# Antibody replacements at the surface of SdhE

The target is the FAD assembly factor SdhE from an unclassified Phenylobacterium. Its site spans helices and adjoining loops, with one stretch rich in lysine and arginine and another bearing several acidic side chains.

Target sequence: MTTQDDARLKKLKLRAWRRGFREADLILGPFADKHVPTFDPAELDWFEALLNQPDQDLYDWILERQATPSEFDGPLMSKLKAFRDEAHKGISPKGQAESGAGDQDG

Starting antibody Fv: VH: QVQLVQSGAEVKKPGSSVKVSCKASGYTFTNYGISWVRQAPGQGLEWMGRIYPISGDTNYAQKFQGRVTITADKSTSTAYMELSSLRSEDTAVYYCARPPENFGSSGNLGYWGQGTTVTVSS VL: QSVLTQPPSASGTPGQRVTISCSGSSSFGDDFLVNWYQQLPGTAPKLLIYDDDERPRGVPDRFSGSKSGTSASLAISGLQSEDEADYYCAAWDTSSYAIVFGGGIKLTVL

Here is the predicted structure of the unmutated complex.
Amino acid sequence: MTTQDDARLKKLKLRAWRRGFREADLILGPFADKHVPTFDPAELDWFEALLNQPDQDLYDWILERQATPSEFDGPLMSKLKAFRDEAHKGISPKGQAESGAGDQDG
Amino acid sequence: QVQLVQSGAEVKKPGSSVKVSCKASGYTFTNYGISWVRQAPGQGLEWMGRIYPISGDTNYAQKFQGRVTITADKSTSTAYMELSSLRSEDTAVYYCARPPENFGSSGNLGYWGQGTTVTVSS
Amino acid sequence: QSVLTQPPSASGTPGQRVTISCSGSSSFGDDFLVNWYQQLPGTAPKLLIYDDDERPRGVPDRFSGSKSGTSASLAISGLQSEDEADYYCAAWDTSSYAIVFGGGIKLTVL
Repeated sequence: MTTQDDARLKKLKLRAWRRGFREADLILGPFADKHVPTFDPAELDWFEALLNQPDQDLYDWILERQATPSEFDGPLMSKLKAFRDEAHKGISPKGQAESGAGDQDG
Repeated sequence: QVQLVQSGAEVKKPGSSVKVSCKASGYTFTNYGISWVRQAPGQGLEWMGRIYPISGDTNYAQKFQGRVTITADKSTSTAYMELSSLRSEDTAVYYCARPPENFGSSGNLGYWGQGTTVTVSS
Repeated sequence: QSVLTQPPSASGTPGQRVTISCSGSSSFGDDFLVNWYQQLPGTAPKLLIYDDDERPRGVPDRFSGSKSGTSASLAISGLQSEDEADYYCAAWDTSSYAIVFGGGIKLTVL
């Protein structure tokens, strides 16, 4: 992993944690901590594009108040919605998720 | 066209309160948080707090905690900032602002109201 | 309590490249993203750069941002008289859960 790759990963984690929209931070932050270190380049590009979306649109997709646009829909969005389910239970996904496999209530 | 149009200038006495309005148009009001930022004459910018209109959730800068109340009326697409126990040092221009469409992270304010001058004098 | 520090003023001549700095206090660490605002006299601030180095639509590419460690920079190339303004850095401070602005820097174009 190069210094440039390290810088990109750090910026993506900060964007996920530093949205300043508490509900989104508590879903996106733990998701990024768990998954971003293992993302391939296409997954990094997907996540970067997702994080450039407005907070409320992103939050509504994750909460399924609006349909996820087709360009963002897929397995990673499903994993992100799994972190939503853990956050709604009042349990930090970061403290529980060691392998990325988890139950989904929704 | 996104617009944030604020209420007019106010002259207030120390110890009173002021409530500034910010009418939003050109977008879906509940999609974006609204921040309030003030600027005293000849001074820098100072963030006061923010509301997310969809949930009503607020967070306030520590300096203003207990004196500021930010609210939103979804039916009129209007945010309000009320500052109580006014002092002369509260004399400032007060701005409302929201993030741009592609804003990334917090602290990113792309659309601003025209500002409301509040003068506190005895 | 996190603080962003800017020098009070800077100057340059037309056509020159100038760099405006912004330093985060130790409480930020190197874990923050910096936004830059331009404020022309008598107007509301305008977002110029977000998330260290991203340029909003409509901002000329002669404005660029960078960050190294706790220090952020706004560079203006091809300086114009219209660039005479106050420039503010800002960042989200996780510890106070608030936006923090720098004190601002007055750029004079000579």

Binder residues carry HC for the heavy chain or LC for the light chain, and all others belong to the target. Numbering runs sequentially along each chain. All structures and outcomes are computed predictions of the interface, untested by experiment.

Each step modifies the running best and is compared with it. Initially this is the starting design, which has no reliably predicted position on SdhE.

## HC CDR3 and the target's arginine-rich loop

Step 1. What does HC G107V do in CDR3?

Result: It outperforms the start by a wide margin in silico and becomes the running best. The antibody now adopts a well-defined pose, with HC Val107 just grazing target Arg18, Arg19 and Gly20. Such light contact hardly explains the gain. Valine allows fewer backbone conformations than glycine, so it may steady the loop.

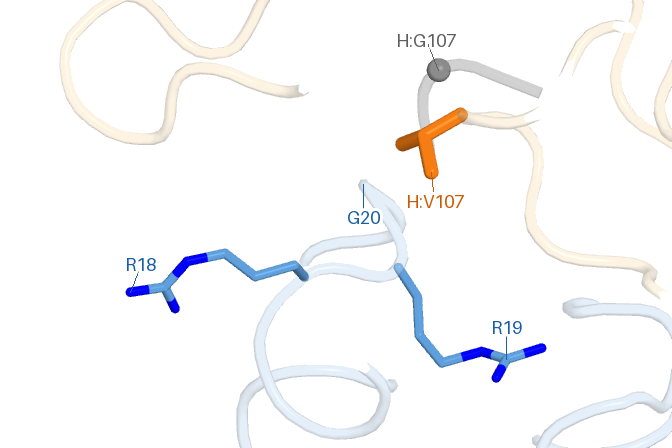
HC G107V beside target Arg18, Arg19 and Gly20, with the old side chain gray, the new one orange and target residues blue. In every panel, a dashed line is a polar contact in that particular model; only those that persist from model to model count as bonds in the text.

## Loops around the site

Step 2. How does HC N31I + LC Y97W fare?

Result: The pair is expected to hurt greatly and is dropped. In the running best, HC Asn31 in CDR1 brushes target Pro54, Gln56 and Asp57, while LC Tyr97 in CDR3 rests against Arg22 and hydrogen-bonds to its backbone. The variant cannot be placed reliably. Losing the tyrosine hydroxyl may matter, but either replacement could be responsible.

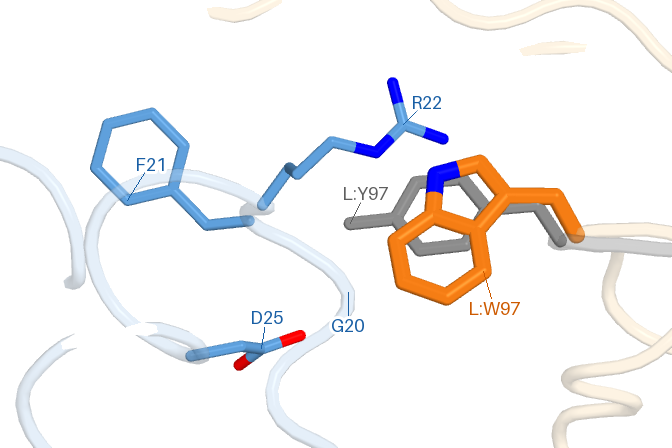
LC Y97W, laid onto the earlier design's pose, with target Gly20, Phe21, Arg22 and Asp25.

Step 3. What follows from LC E54F + LC T94F, in CDR2 and CDR3?

Result: This variant underperforms in silico and is set aside. LC Phe54 lies against target Lys11 and Arg15 but gives up glutamate's salt bridge to Lys11, a plausible cost. LC Phe94 meets Arg18 as threonine does. Elsewhere, LC Tyr97 gains a hydrogen bond to target Asp25, and HC Tyr52 loses its bond to Asp55.

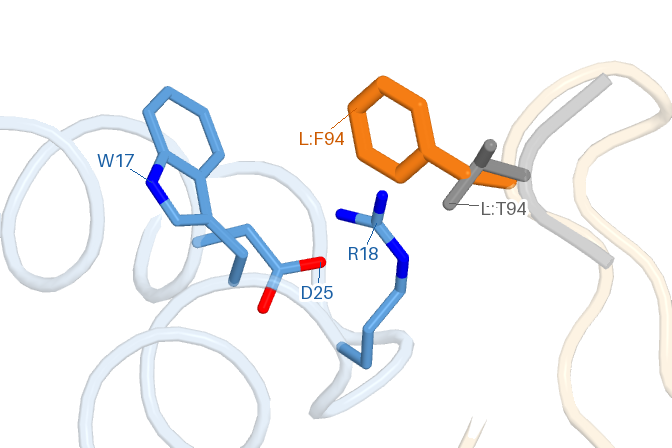
LC T94F near target Trp17, Arg18 and Asp25.

Step 4. What is the effect of HC I54P + LC W92F?

Result: The pair ties with the running best in silico and is not kept. HC Pro54 in CDR2 preserves the contact with target Gln56, and LC Phe92 in CDR3 still covers Arg18 and Gly20, so a smaller ring seems sufficient. New hydrogen bonds from LC Tyr97 to target Asp25 and the Phe21 backbone bring no net benefit.

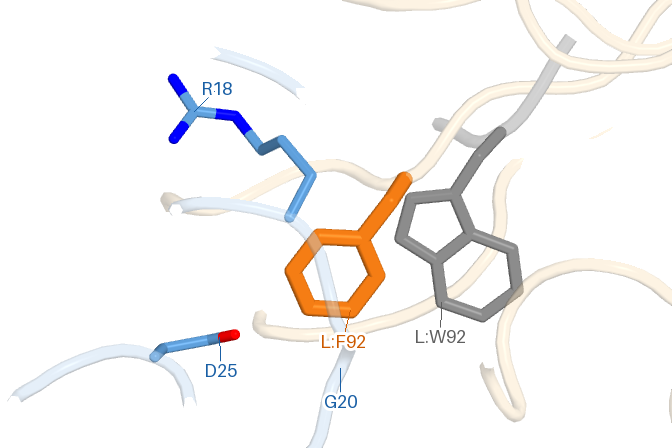
LC W92F with target Arg18, Gly20 and Asp25.

Step 5. How does an aromatic ring do in CDR3, with HC V107F?

Result: It is expected to hurt, so valine stays. Phenylalanine presses more fully against target Arg18 and Arg19, HC Arg50 gains contact with Gly20, and LC Tyr97 bonds to Asp25. However, the HC Ser106 backbone loses its hydrogen bond to target Asp55. The ring may disturb a loop that valine supports without crowding.

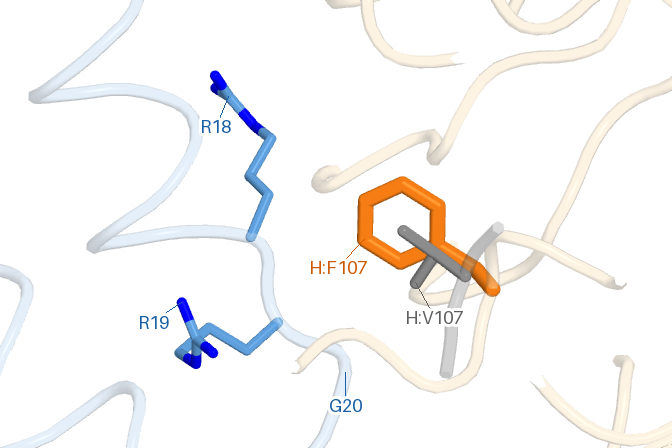
HC V107F beside target Arg18, Arg19 and Gly20.

## CDR1 and CDR2 at the charged surfaces

Step 6. What happens when both CDR2 loops change charge, with HC Y52D + LC E54R?

Result: The combination underperforms in silico and is discarded. The pose shifts, and HC Asp52 keeps contact with target Phe21 but lacks tyrosine's hydrogen bonds to Asp55 and the Gly20 backbone. LC Arg54 trades the Lys11 salt bridge for one with Glu48, while approaching the like-charged Arg15. Target Lys11 pairs with LC Asp52 and loses its bond to the LC Asp51 backbone. Neither replacement can be blamed alone.

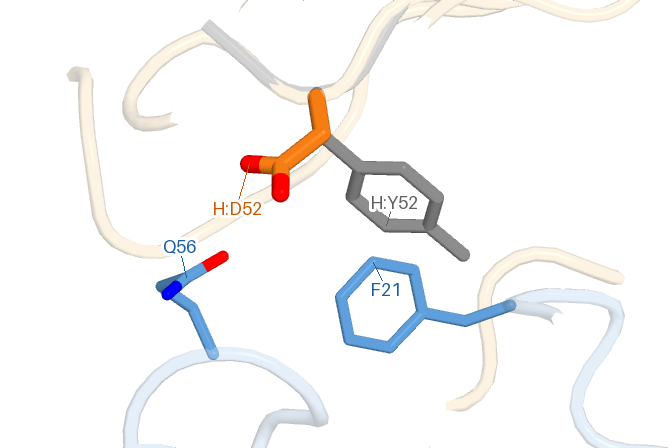
HC Y52D with target Phe21 and Gln56, the old binder laid onto the new pose.

Step 7. What does LC L33E do in CDR1?

Result: It is expected to hurt severely, and leucine is retained. LC Leu33 nestles against target Leu14 and Arg15, whereas the glutamate variant has no dependable pose. Although the neighborhood is positive, this spot probably needs a nonpolar partner for the target's leucine and the hydrocarbon stem of its arginine.

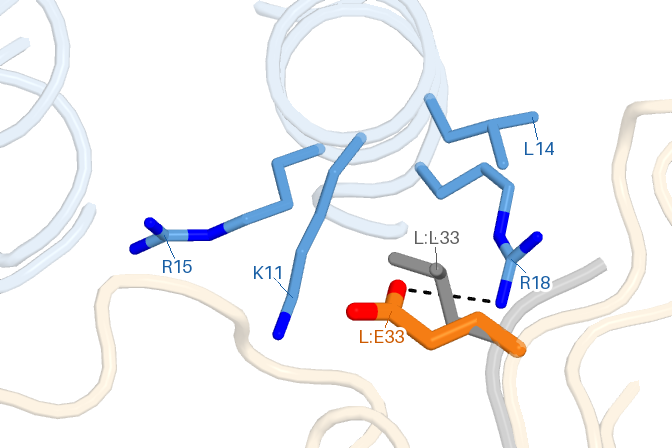
LC L33E among target Lys11, Leu14, Arg15 and Arg18.

## The HC loops near target Asn52 to Asp60, and LC contacts

Step 8. How does HC N102P fare in CDR3?

Result: It underperforms heavily in silico and is rejected. HC Asn102 only skims target Asn52, yet with proline no convincing pose emerges. The lost contact seems too small to explain this. Proline restricts the backbone and removes its amide hydrogen, which may distort the loop.

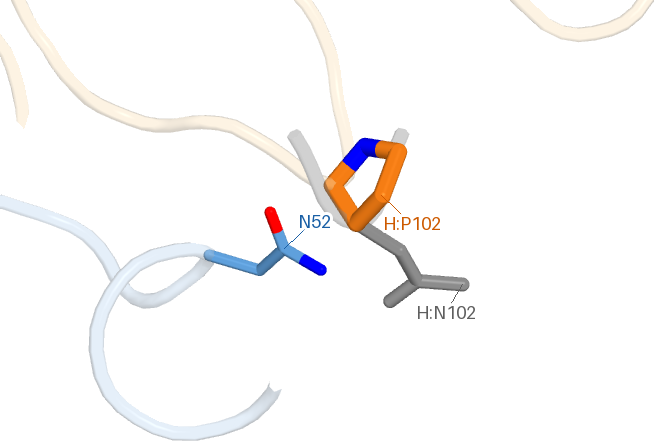
HC N102P near target Asn52.

Step 9. What comes of HC Y32W + LC T94V?

Result: Together they are expected to hurt badly, and neither is kept. HC Tyr32 in CDR1 sits against target Pro54, and LC Thr94 against Arg18, but the variant's placement is uncertain. Tryptophan may be too bulky, or threonine's hydroxyl may be missed. The pair cannot separate these possibilities.

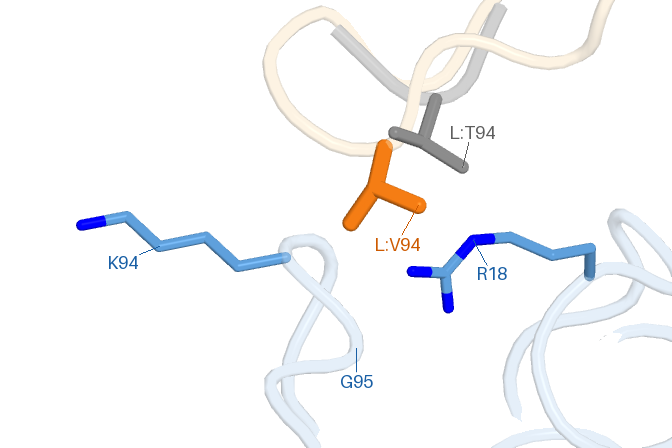
LC T94V with target Arg18, Lys94 and Gly95.

Step 10. What does HC Y52V do on its own?

Result: No clear change is predicted, and tyrosine stays. Valine touches target Phe21 and Gln56 but cannot make the hydrogen bonds to Asp55 and the Gly20 backbone. LC Tyr97 adds bonds to target Asp25 and the Phe21 backbone, perhaps compensating. Uncharged packing against Phe21 may be the main need here.

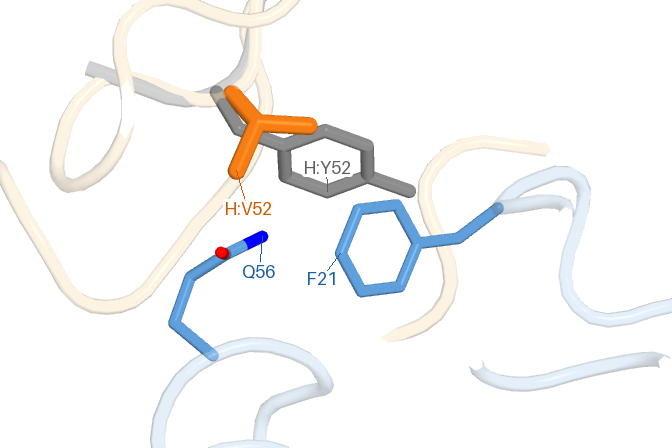
HC Y52V with target Phe21 and Gln56, the old binder laid onto the new pose.

Step 11. What is the effect of HC I54R in CDR2?

Result: It is expected to help and joins HC G107V in the running best. Arginine keeps isoleucine's contact with target Gln56 and adds salt bridges to Asp57 and Asp60. HC Tyr52 also settles against Gln56. The gain probably comes from a long side chain that preserves packing while delivering positive charge to an acidic patch.

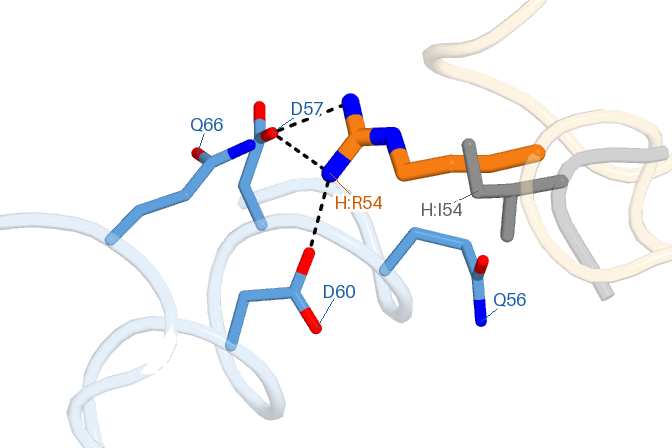
HC I54R with target Gln56, Asp57, Asp60 and Gln66.

Step 12. How does HC Y52K + LC D31L compare?

Result: In silico it underperforms by a large margin, so it is dropped. HC Lys52 forms a salt bridge with target Glu23 but gives up packing and hydrogen bonding with Asp55. LC Leu31 in CDR1 keeps aspartate's contacts with Leu14 and Arg18. LC Trp92 loses Arg18, although other residues gain contacts along target Arg19 to Phe21. Since valine is tolerated at HC 52, charge there is a suspect, though never tested alone.

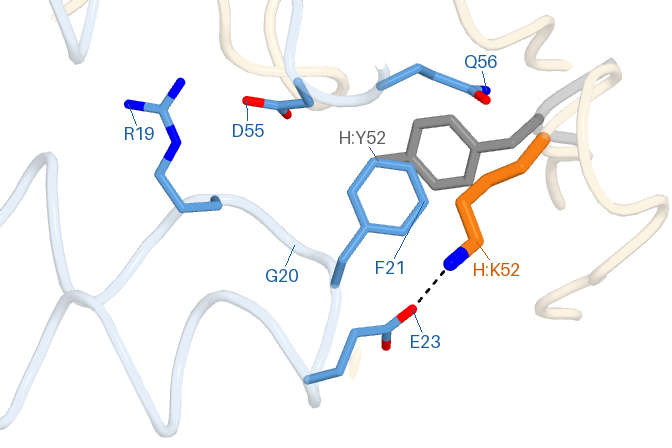
HC Y52K among target Arg19, Gly20, Phe21, Glu23, Asp55 and Gln56.

Step 13. What do serines in CDR1 and CDR3 do, with HC N31S + HC F103S?

Result: The pair outperforms the running best in silico, and both are carried forward. Where asparagine makes only glancing contact, HC Ser31 fits against target Pro54 and hydrogen-bonds to Asp57. HC Ser103 exchanges phenylalanine's packing against Asn52 for faint contact with Arg15, Leu51 and Asn52, and LC Trp92 loses Arg18. The new bond may explain the gain, but removing the bulky ring could also contribute.

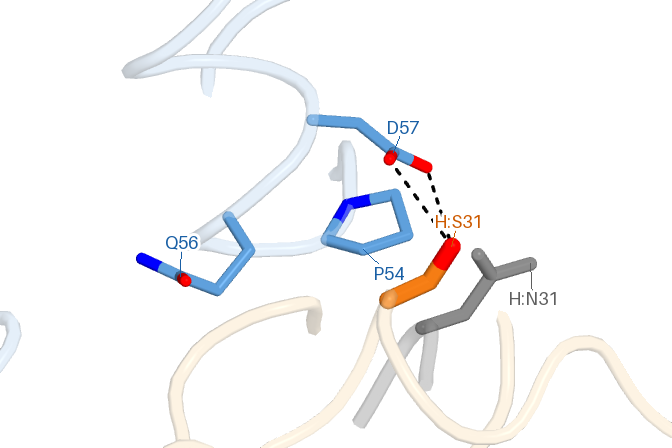
HC N31S beside target Pro54, Gln56 and Asp57.

## The flanks of the interface

Step 14. What happens with LC D31W in CDR1?

Result: It is expected neither to help nor to hurt, and aspartate remains. Tryptophan adds packing against target Arg18, while the hydrogen bond from the binder's backbone to Arg18 persists. That bond needs no particular side chain, which may explain the tolerance.

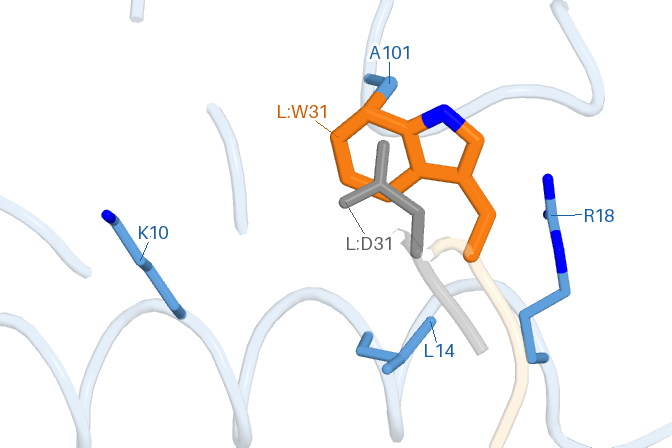
LC D31W with target Lys10, Leu14, Arg18 and Ala101.

Step 15. How does HC S55D fare in CDR2?

Result: The variant is about level in silico and is not adopted. Serine and aspartate alike scarcely reach target Gln56, so the added charge appears to find little to attract or repel.

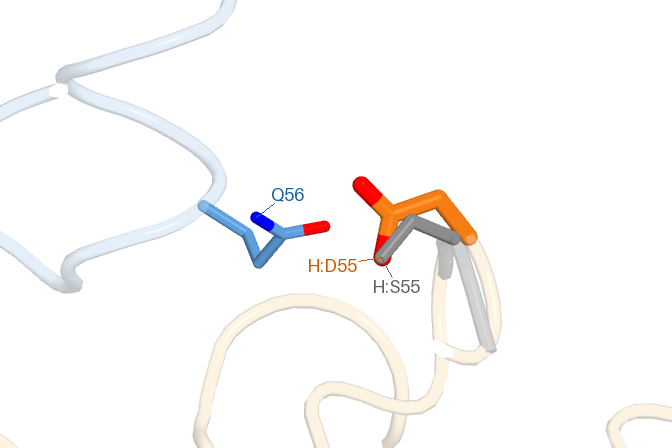
HC S55D near target Gln56.

Step 16. What follows from HC R54F + HC S106D?

Result: These replacements are expected to hurt substantially and are discarded. HC Phe54 lies against target Gln56, Asp60 and Arg65, but forfeits the salt bridges to Asp57 and Asp60 and the bond to the Gln56 backbone. HC Asp106 in CDR3 keeps its backbone bond to target Asp55 while pressing a like charge against it, and HC Tyr52 loses hold of Asp55. Both replacements plausibly spoil the match to this acidic surface.

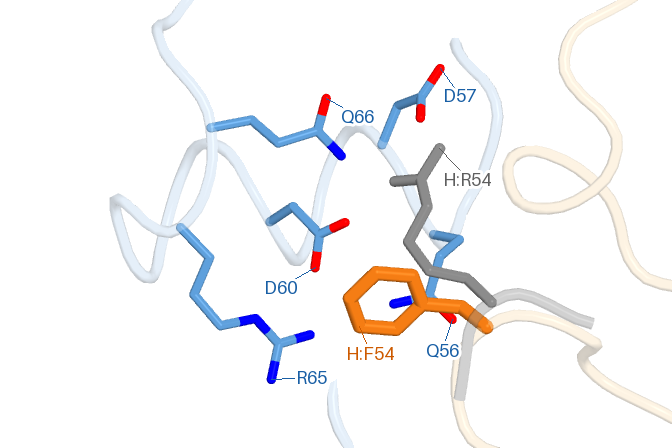
HC R54F with target Gln56, Asp57, Asp60, Arg65 and Gln66.

Step 17. What does HC N102T do in CDR3?

Result: It roughly matches the running best in silico, so asparagine stays. Threonine likewise only grazes target Asn52, and a backbone hydrogen bond appears between HC Ser31 and target Gln56. This tolerance suggests that proline's effect at the same position arises from backbone geometry.

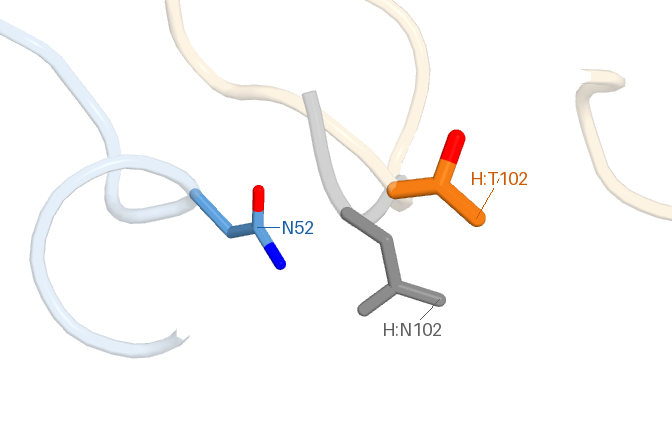
HC N102T near target Asn52.

Step 18. How does LC L33R + LC D51Y compare?

Result: The pair underperforms sharply in silico and is not kept. LC Arg33 still touches target Leu14 but no longer Arg15. LC Tyr51 in CDR2 leans on Arg15, without aspartate's salt bridge to it or the backbone bond to Lys11. LC Asp31 also loses its backbone bond to Arg18. Adding positive charge while removing negative charge probably suits this basic helix poorly.

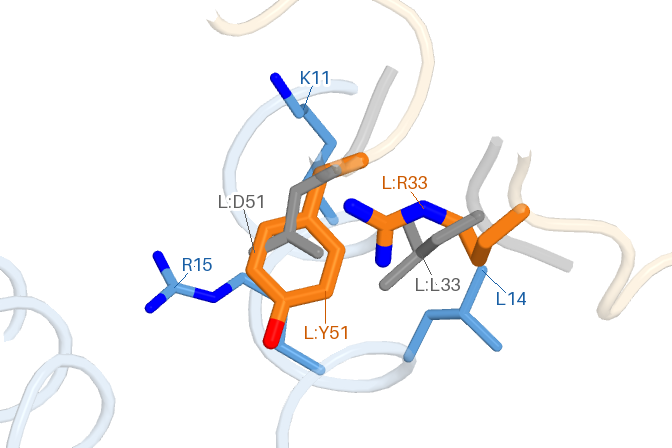
LC L33R + LC D51Y with target Lys11, Leu14 and Arg15.

## The whole interface

The best design overall carries HC N31S + HC I54R + HC F103S + HC G107V and far outperforms the start in silico.

Final sequence: VH: QVQLVQSGAEVKKPGSSVKVSCKASGYTFTSYGISWVRQAPGQGLEWMGRIYPRSGDTNYAQKFQGRVTITADKSTSTAYMELSSLRSEDTAVYYCARPPENSGSSVNLGYWGQGTTVTVSS VL: QSVLTQPPSASGTPGQRVTISCSGSSSFGDDFLVNWYQQLPGTAPKLLIYDDDERPRGVPDRFSGSKSGTSASLAISGLQSEDEADYYCAAWDTSSYAIVFGGGIKLTVL

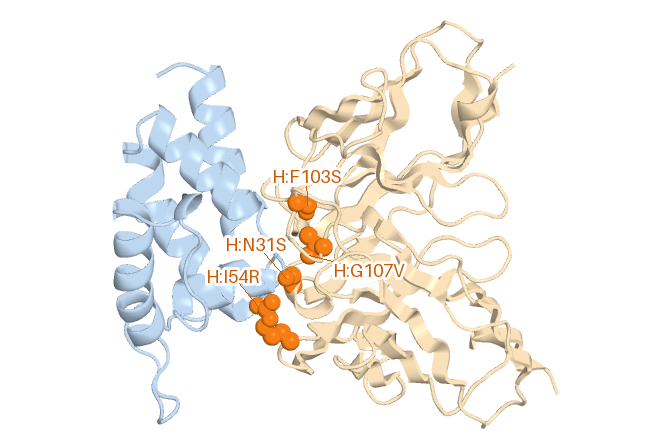
The final complex, with the target pale blue, the binder pale orange and side chains that differ from the start as orange spheres.

Along the target's basic helix, the predictions favor acidic partners around a nonpolar contact. LC Asp30 pairs with Lys10, LC Asp53 and LC Glu54 with Lys11, and LC Asp51 with Arg15, while LC Leu33 covers Leu14 and Arg15. On the adjoining target loop, they favor uncharged packing from LC Trp92, LC Thr94, LC Tyr97 and HC Tyr52, with LC Tyr97 also bonding to the backbone.

At the acidic patch, they favor a long, positive side chain at HC 54 to reach target Asp57 and Asp60. Small polar residues at HC 31 and HC 103 are favored as a pair. HC CDR3 bonds through its backbone to target Asn52 and Asp55, and does better with valine at HC 107 than with glycine or phenylalanine.

The predictions argue against proline at HC 102 and charge at LC 33. With less certainty, because the evidence comes from paired replacements, they also disfavor charge at HC 52, an acid at HC 106, and removal of the acids at LC 51 and LC 54.